Student: The target is the sulfur carrier protein ThiS from Alphaproteobacteria.

Target sequence: MMAQLRVNGVEEEITARTVAELLGALGVDPAARFLAVAVNGTVVRRSEWLSRPLSPGDNVEIVRPFSGG

Starting minibinder: SARAIFEQLAAILRIMIAAYRELGELSEEEVEELLERIERIREEGSPEGAELIREILQRMIEEHPEAGPDDPIVRELVEFFREAMEEYREAAQ

Structure prediction before any mutation:
């Protein structure tokens, strides 16, 4: 099932039912340092990523390390 | 690139705003005003956009010095923000 999410201000068509699934779909290592997620203006902590549901139309902000190399 | 750095700093600020709201450090009106300012800066696309985001975030941290000790996410994001801004300033030299 296709879900339409807004990720960092950009609409994406990504199949993900939880924050953890979204991170996997984006290729993000869930163990990375300086990784933070908010959904619809609410912080979602690492302990919640596996269980936090996502719905069509959700706004997701993801911060991960800026890498110059 | 300056645009990629701006987007990362804006994402940091948006999550910090959410965390500060949860801690009771920002009212709903302050949250809405800050989010509107971020969007306006993005839309203008000024080369100084990242510095404007930095100023907002730094002021928020300074006005709420007690928030960091109570929330590990806030601590980590403050550290990350400072590292990102250092890299941005060096790239803009």

All structures and binding outcomes here are computed predictions, with nothing measured in the lab.

What does Ala18Tyr do in the binder's first helix?

Tutor: It is predicted to strengthen binding. Alanine touches only the target's Gly41, while tyrosine also reaches Ala38 and Glu61 and hydrogen-bonds to the latter. Binder Arg14 stops packing against Glu61 but keeps their salt bridge. The ring probably covers surface that a methyl group cannot reach. This mutant becomes the running best.

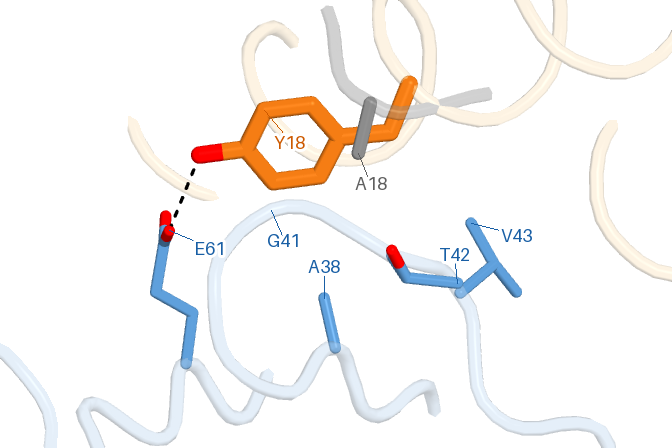
Ala18Tyr near target Ala38, Gly41 and Glu61, with the old side chain gray, the new one orange and target residues blue. Each close-up shows one of several predicted models, with close polar atoms joined by dashes; the description keeps to bonds found in a majority of the models.

Student: What about Glu87Ile, in the binder's fourth helix?

Tutor: Predicted binding is about the same. Isoleucine rests against the target's Phe66, which glutamate only grazes, but the extra nonpolar contact brings no clear gain. Glu87 stays.

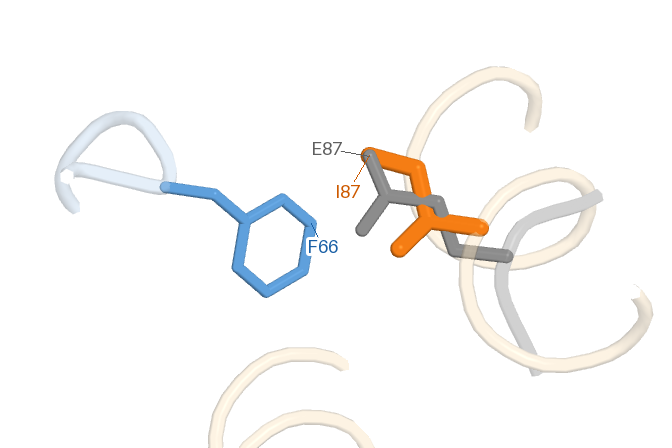
Glu87Ile beside target Phe66.

Student: And Tyr18Glu?

Tutor: That swap is predicted to weaken binding greatly. Tyrosine lies against the target's Ala38, Gly41 and Glu61, but the mutant has no reliable placement, so its contacts are unknown. Losing the ring and bringing a negative charge near Glu61 are plausible causes. Tyr18 remains.

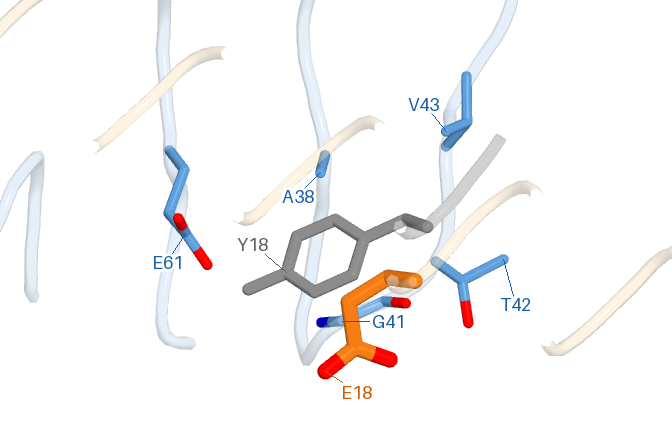
Tyr18Glu overlaid on the earlier design's pose, near target Ala38, Gly41 and Glu61.

Student: How do Arg14Lys and Ile73Tyr fare together?

Tutor: The pair is predicted to weaken binding and is dropped. Lysine keeps the salt bridge to the target's Glu61. In the fourth helix, Ile73 only brushes target Val43 and Arg45, whereas tyrosine packs against both and Ala36, and hydrogen-bonds to the Val37 backbone. However, binder Tyr18 loses its hold on Glu61. The added contacts evidently don't help overall, and neither swap can be singled out.

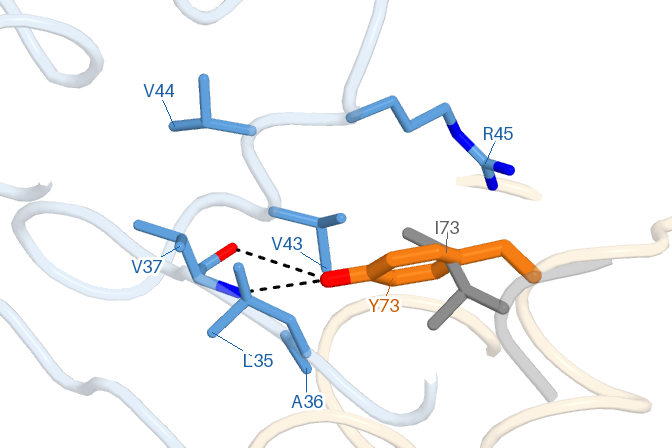
Ile73Tyr near target Ala36, Val37, Val43 and Arg45.

Student: What happens with Ile15Val, in the first helix?

Tutor: Binding is predicted to change little. Isoleucine spans the target's Ala36, Val37, Ala38, Glu61 and Val63, while the shorter valine keeps just Glu61 and Val63. Binder Tyr18 also lets go of Glu61, so that hydrogen bond seems dispensable here. A smaller hydrophobic residue apparently suffices, but the running best keeps Ile15.

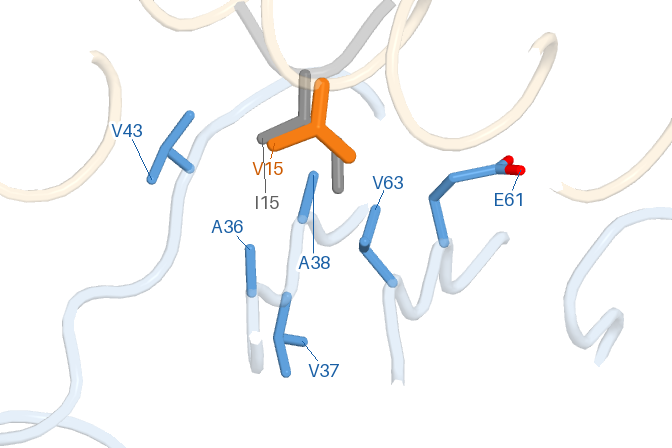
Ile15Val among target Ala36, Val37, Ala38, Glu61 and Val63.

Student: And Ile15Thr with Phe80Leu?

Tutor: Weaker binding is predicted, so neither is kept. Threonine only skims the target's Ala36, Val43 and Val63, giving up isoleucine's packing. Leucine, in the fourth helix, retains phenylalanine's partners: target Phe34, Val63, Arg64 and Pro65. Since the similarly sized valine is tolerated at binder position 15, a hydroxyl may suit this greasy patch poorly, though the leucine could contribute too.

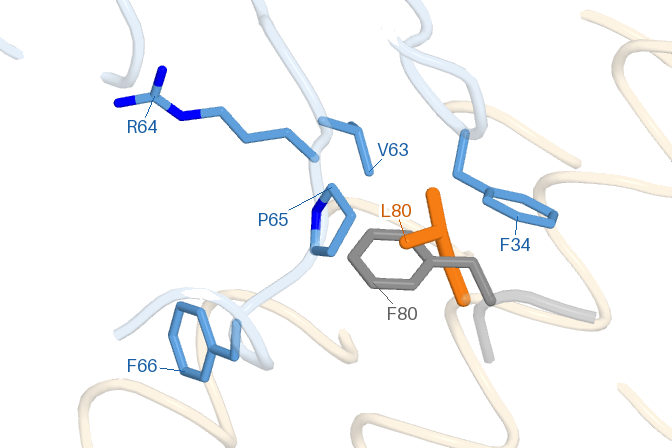
Phe80Leu against target Phe34, Val63, Arg64 and Pro65.

Student: What if Ile15Val comes with Asp71Gly?

Tutor: This mutant is predicted to weaken binding sharply and is set aside. Valine now holds only the target's Val63. Glycine removes the salt bridge from the binder's loop to target Arg45, and binder Tyr18 and Glu76 lose their hydrogen bonds to the target. Ile15Val alone makes little difference, which points to Asp71Gly, at least alongside valine. The lost charge pair or a floppier loop could explain it.

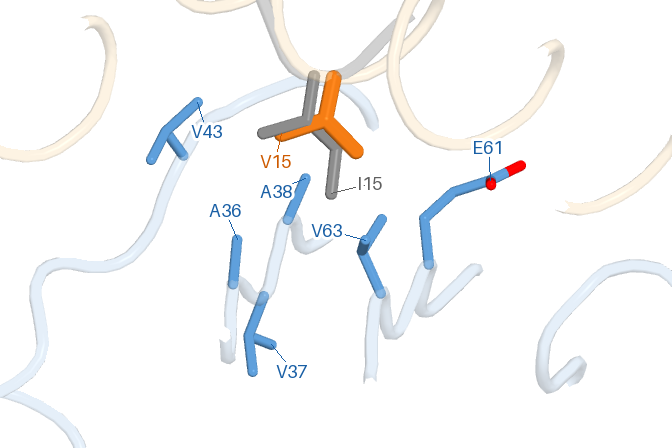
Ile15Val near target Ala36, Glu61 and Val63.

Student: How about Tyr18Glu with Glu76Pro?

Tutor: Here the predicted weakening is large, and both swaps are discarded. Glu76, in the fourth helix, normally packs against the target's Phe34 and hydrogen-bonds to its backbone, but no trustworthy pose emerges for this mutant. Proline may distort the helix, yet Tyr18Glu alone already does comparable harm, so proline's share is unknown.

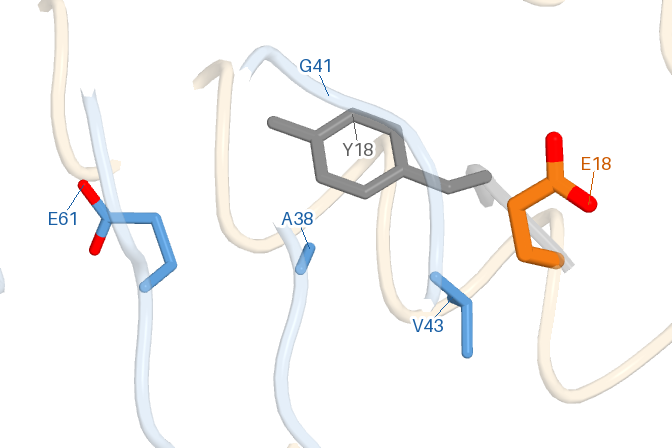
Tyr18Glu near target Ala38, Gly41 and Glu61.

Student: What do Glu22Leu and Glu87Arg do?

Tutor: They are predicted to weaken binding severely and are not carried forward. Glu22, in the first helix, packs on the target's Val43 and hydrogen-bonds to its backbone. Leucine's side chain cannot form that bond and hardly reaches Val43 or Arg45. Arginine gains contact with target Phe66. The missing backbone bond is a likely cause, although the swaps aren't separated.

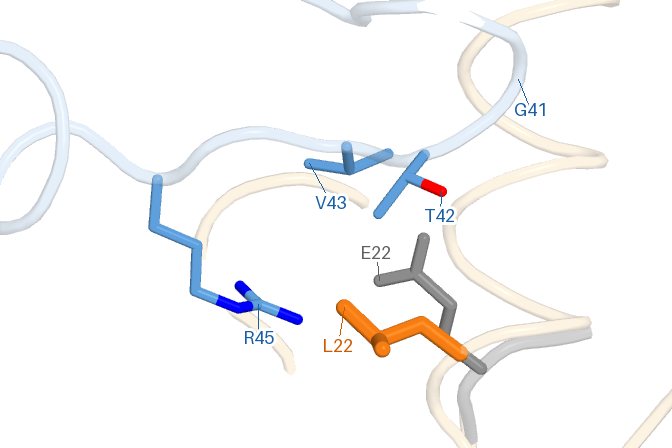
Glu22Leu near target Val43 and Arg45.

Student: And Ser1Ala with Glu22Asn?

Tutor: Binding is predicted to be much weaker, leaving the running best unchanged. Neither residue at the binder's first position settles against the target. Asparagine is polar but shorter than glutamate, and only grazes target Gly41, Thr42 and Val43, without the backbone bond. Binder Tyr18 also loses Glu61. This suggests that position 22 needs reach as well as polarity.

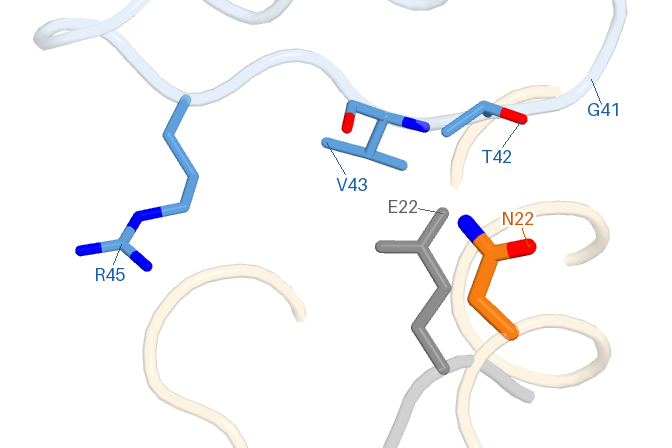
Glu22Asn near target Gly41, Thr42 and Val43.

Student: What comes of Ala19Leu with Glu22Gln?

Tutor: Together they are predicted to strengthen binding. Leucine packs against the target's Val43, which alanine scarcely touches. Glutamine, as long as glutamate, preserves the packing and backbone hydrogen bond at Val43 and adds contact with Thr42. Binder Ile15 slips away from target Ala36 and Val37. Fuller coverage around Val43 may explain the gain, but the credit can't be divided. Both swaps join Tyr18 in the new running best.

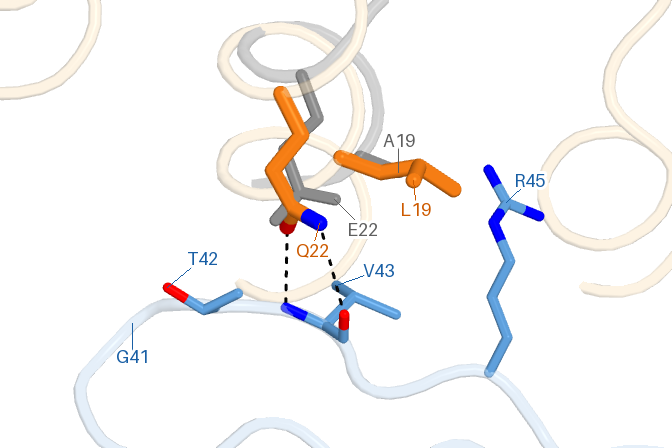
Ala19Leu and Glu22Gln beside target Thr42 and Val43.

Student: How does Tyr18Gln with Glu83Met compare with that?

Tutor: It is predicted to weaken binding, and neither swap stays. Glutamine still touches the target's Gly41 and hydrogen-bonds to Glu61, but lacks tyrosine's packing on Ala38 and Glu61. Methionine, in the fourth helix, leans on target Phe34 just as glutamate does. The ring therefore seems to offer something a hydrogen bond cannot replace, though methionine may share the blame.

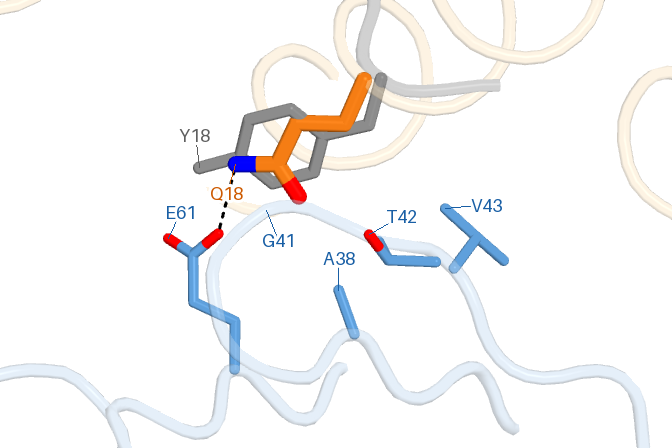
Tyr18Gln near target Ala38, Gly41 and Glu61.

Student: And Glu76Asp with Phe80Leu?

Tutor: The prediction is essentially unchanged binding, so the running best stands. Aspartate touches the target's Phe34 but loses the bond to its backbone. Leucine leaves Phe34 while keeping Val63, Arg64 and Pro65. Binder Ile15 gains target Ala36 and Glu61, perhaps compensating. Leucine's tolerance here hints that threonine was the trouble in the Ile15Thr mutant, though the backgrounds differ.

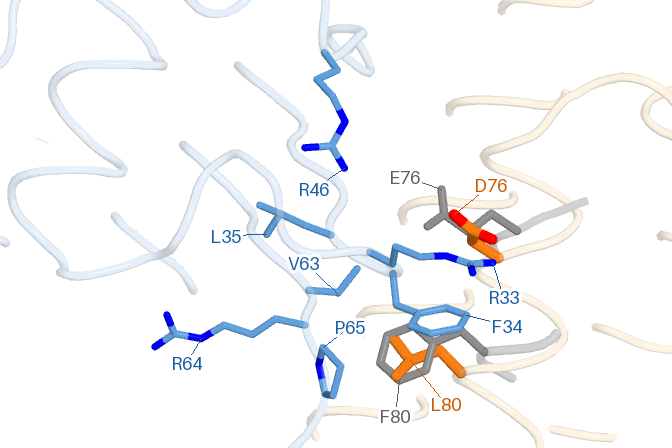
Glu76Asp and Phe80Leu near target Phe34, Val63, Arg64 and Pro65.

Student: What about Asp71His with Ile73Ala?

Tutor: These are predicted to weaken binding and are left out. Asp71 forms a salt bridge with the target's Arg45 and Ile73 packs against it, whereas neither replacement makes lasting contact with the target. Binder Leu19 and Leu77 also lose target Val43 and Ala36, respectively. Releasing Arg45 may loosen the neighboring packing, but either swap could be responsible.

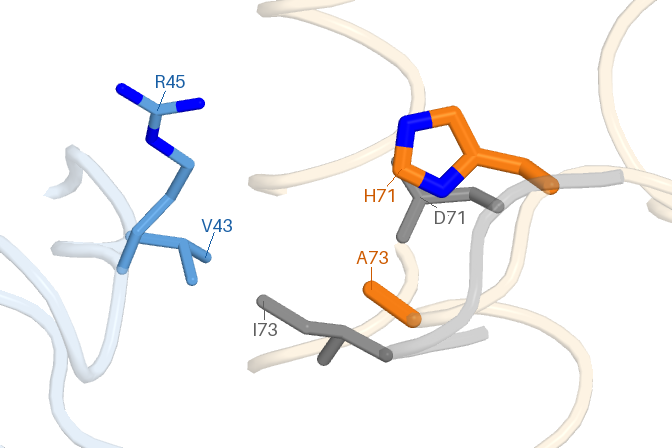
Asp71His and Ile73Ala near target Val43 and Arg45.

Student: What does Glu76Asp do alone?

Tutor: It leaves predicted binding about level. The shorter acid gives up the packing and backbone bond at the target's Phe34 and forms a salt bridge with Arg33 instead, apparently an even trade. Glu76 is retained.

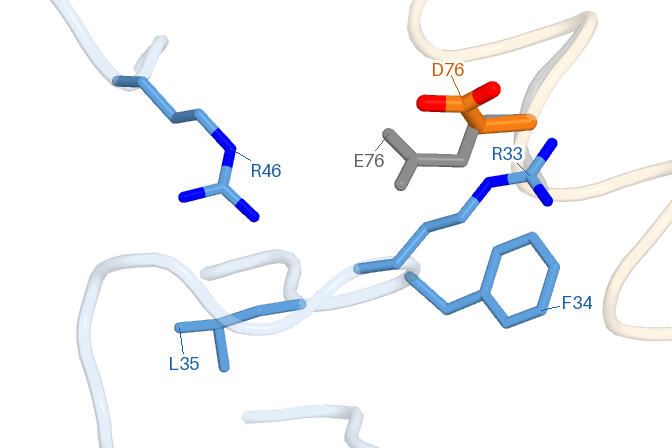
Glu76Asp near target Arg33 and Phe34.

Student: And Ala4Gly, near the start of the first helix?

Tutor: No real shift in binding is predicted. Alanine's methyl group rests on the target's Phe66, while glycine makes only glancing contact, so that packing seems to matter little. Ala4 stays.

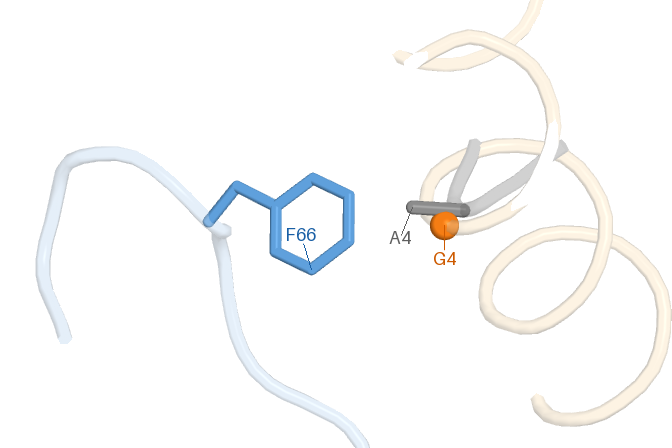
Ala4Gly beside target Phe66.

Student: Which design comes out best overall?

Tutor: The one carrying Ala18Tyr, Ala19Leu and Glu22Gln. It is predicted to bind far more strongly than the starting design, with a confidently modelled interface.

Final sequence: SARAIFEQLAAILRIMIYLYRQLGELSEEEVEELLERIERIREEGSPEGAELIREILQRMIEEHPEAGPDDPIVRELVEFFREAMEEYREAAQ

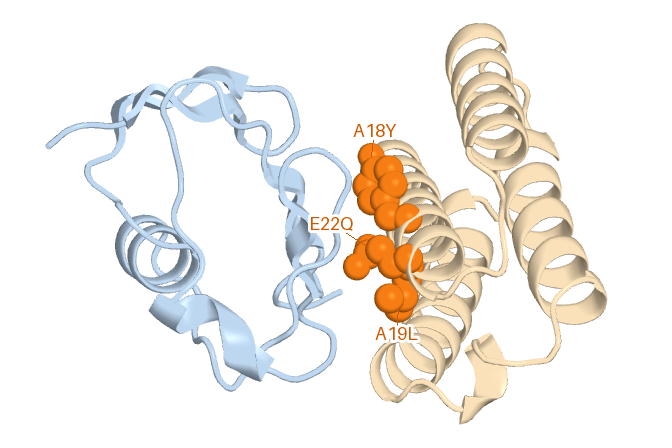
The final complex, with the target pale blue, the binder pale orange and the side chains that differ from the start as orange spheres.

Student: So what does this target want from a binder?

Tutor: In the binder's first helix, the predictions favor tyrosine at 18 covering the target's Ala38, Gly41 and Glu61, and a hydrophobic residue at 15 against Val63. They also favor a long polar side chain at 22 that reaches the target's Val43 backbone, with glutamine there and leucine at 19 the best pairing tried. In the binder's loop, they favor Asp71 facing target Arg45, with Ile73 close by.

Binder position 80 covers target Val63, Arg64 and Pro65 with phenylalanine, or with leucine in one pairing. Position 76 accepts either acid, and the swaps tried alone at 4 and 87, beside target Phe66, make little predicted difference.

The clearest thing to avoid is glutamate at binder position 18. On evidence from paired swaps, the predictions also disfavor glutamine at 18, threonine at 15, leucine or asparagine at 22, and giving up the salt bridge to target Arg45.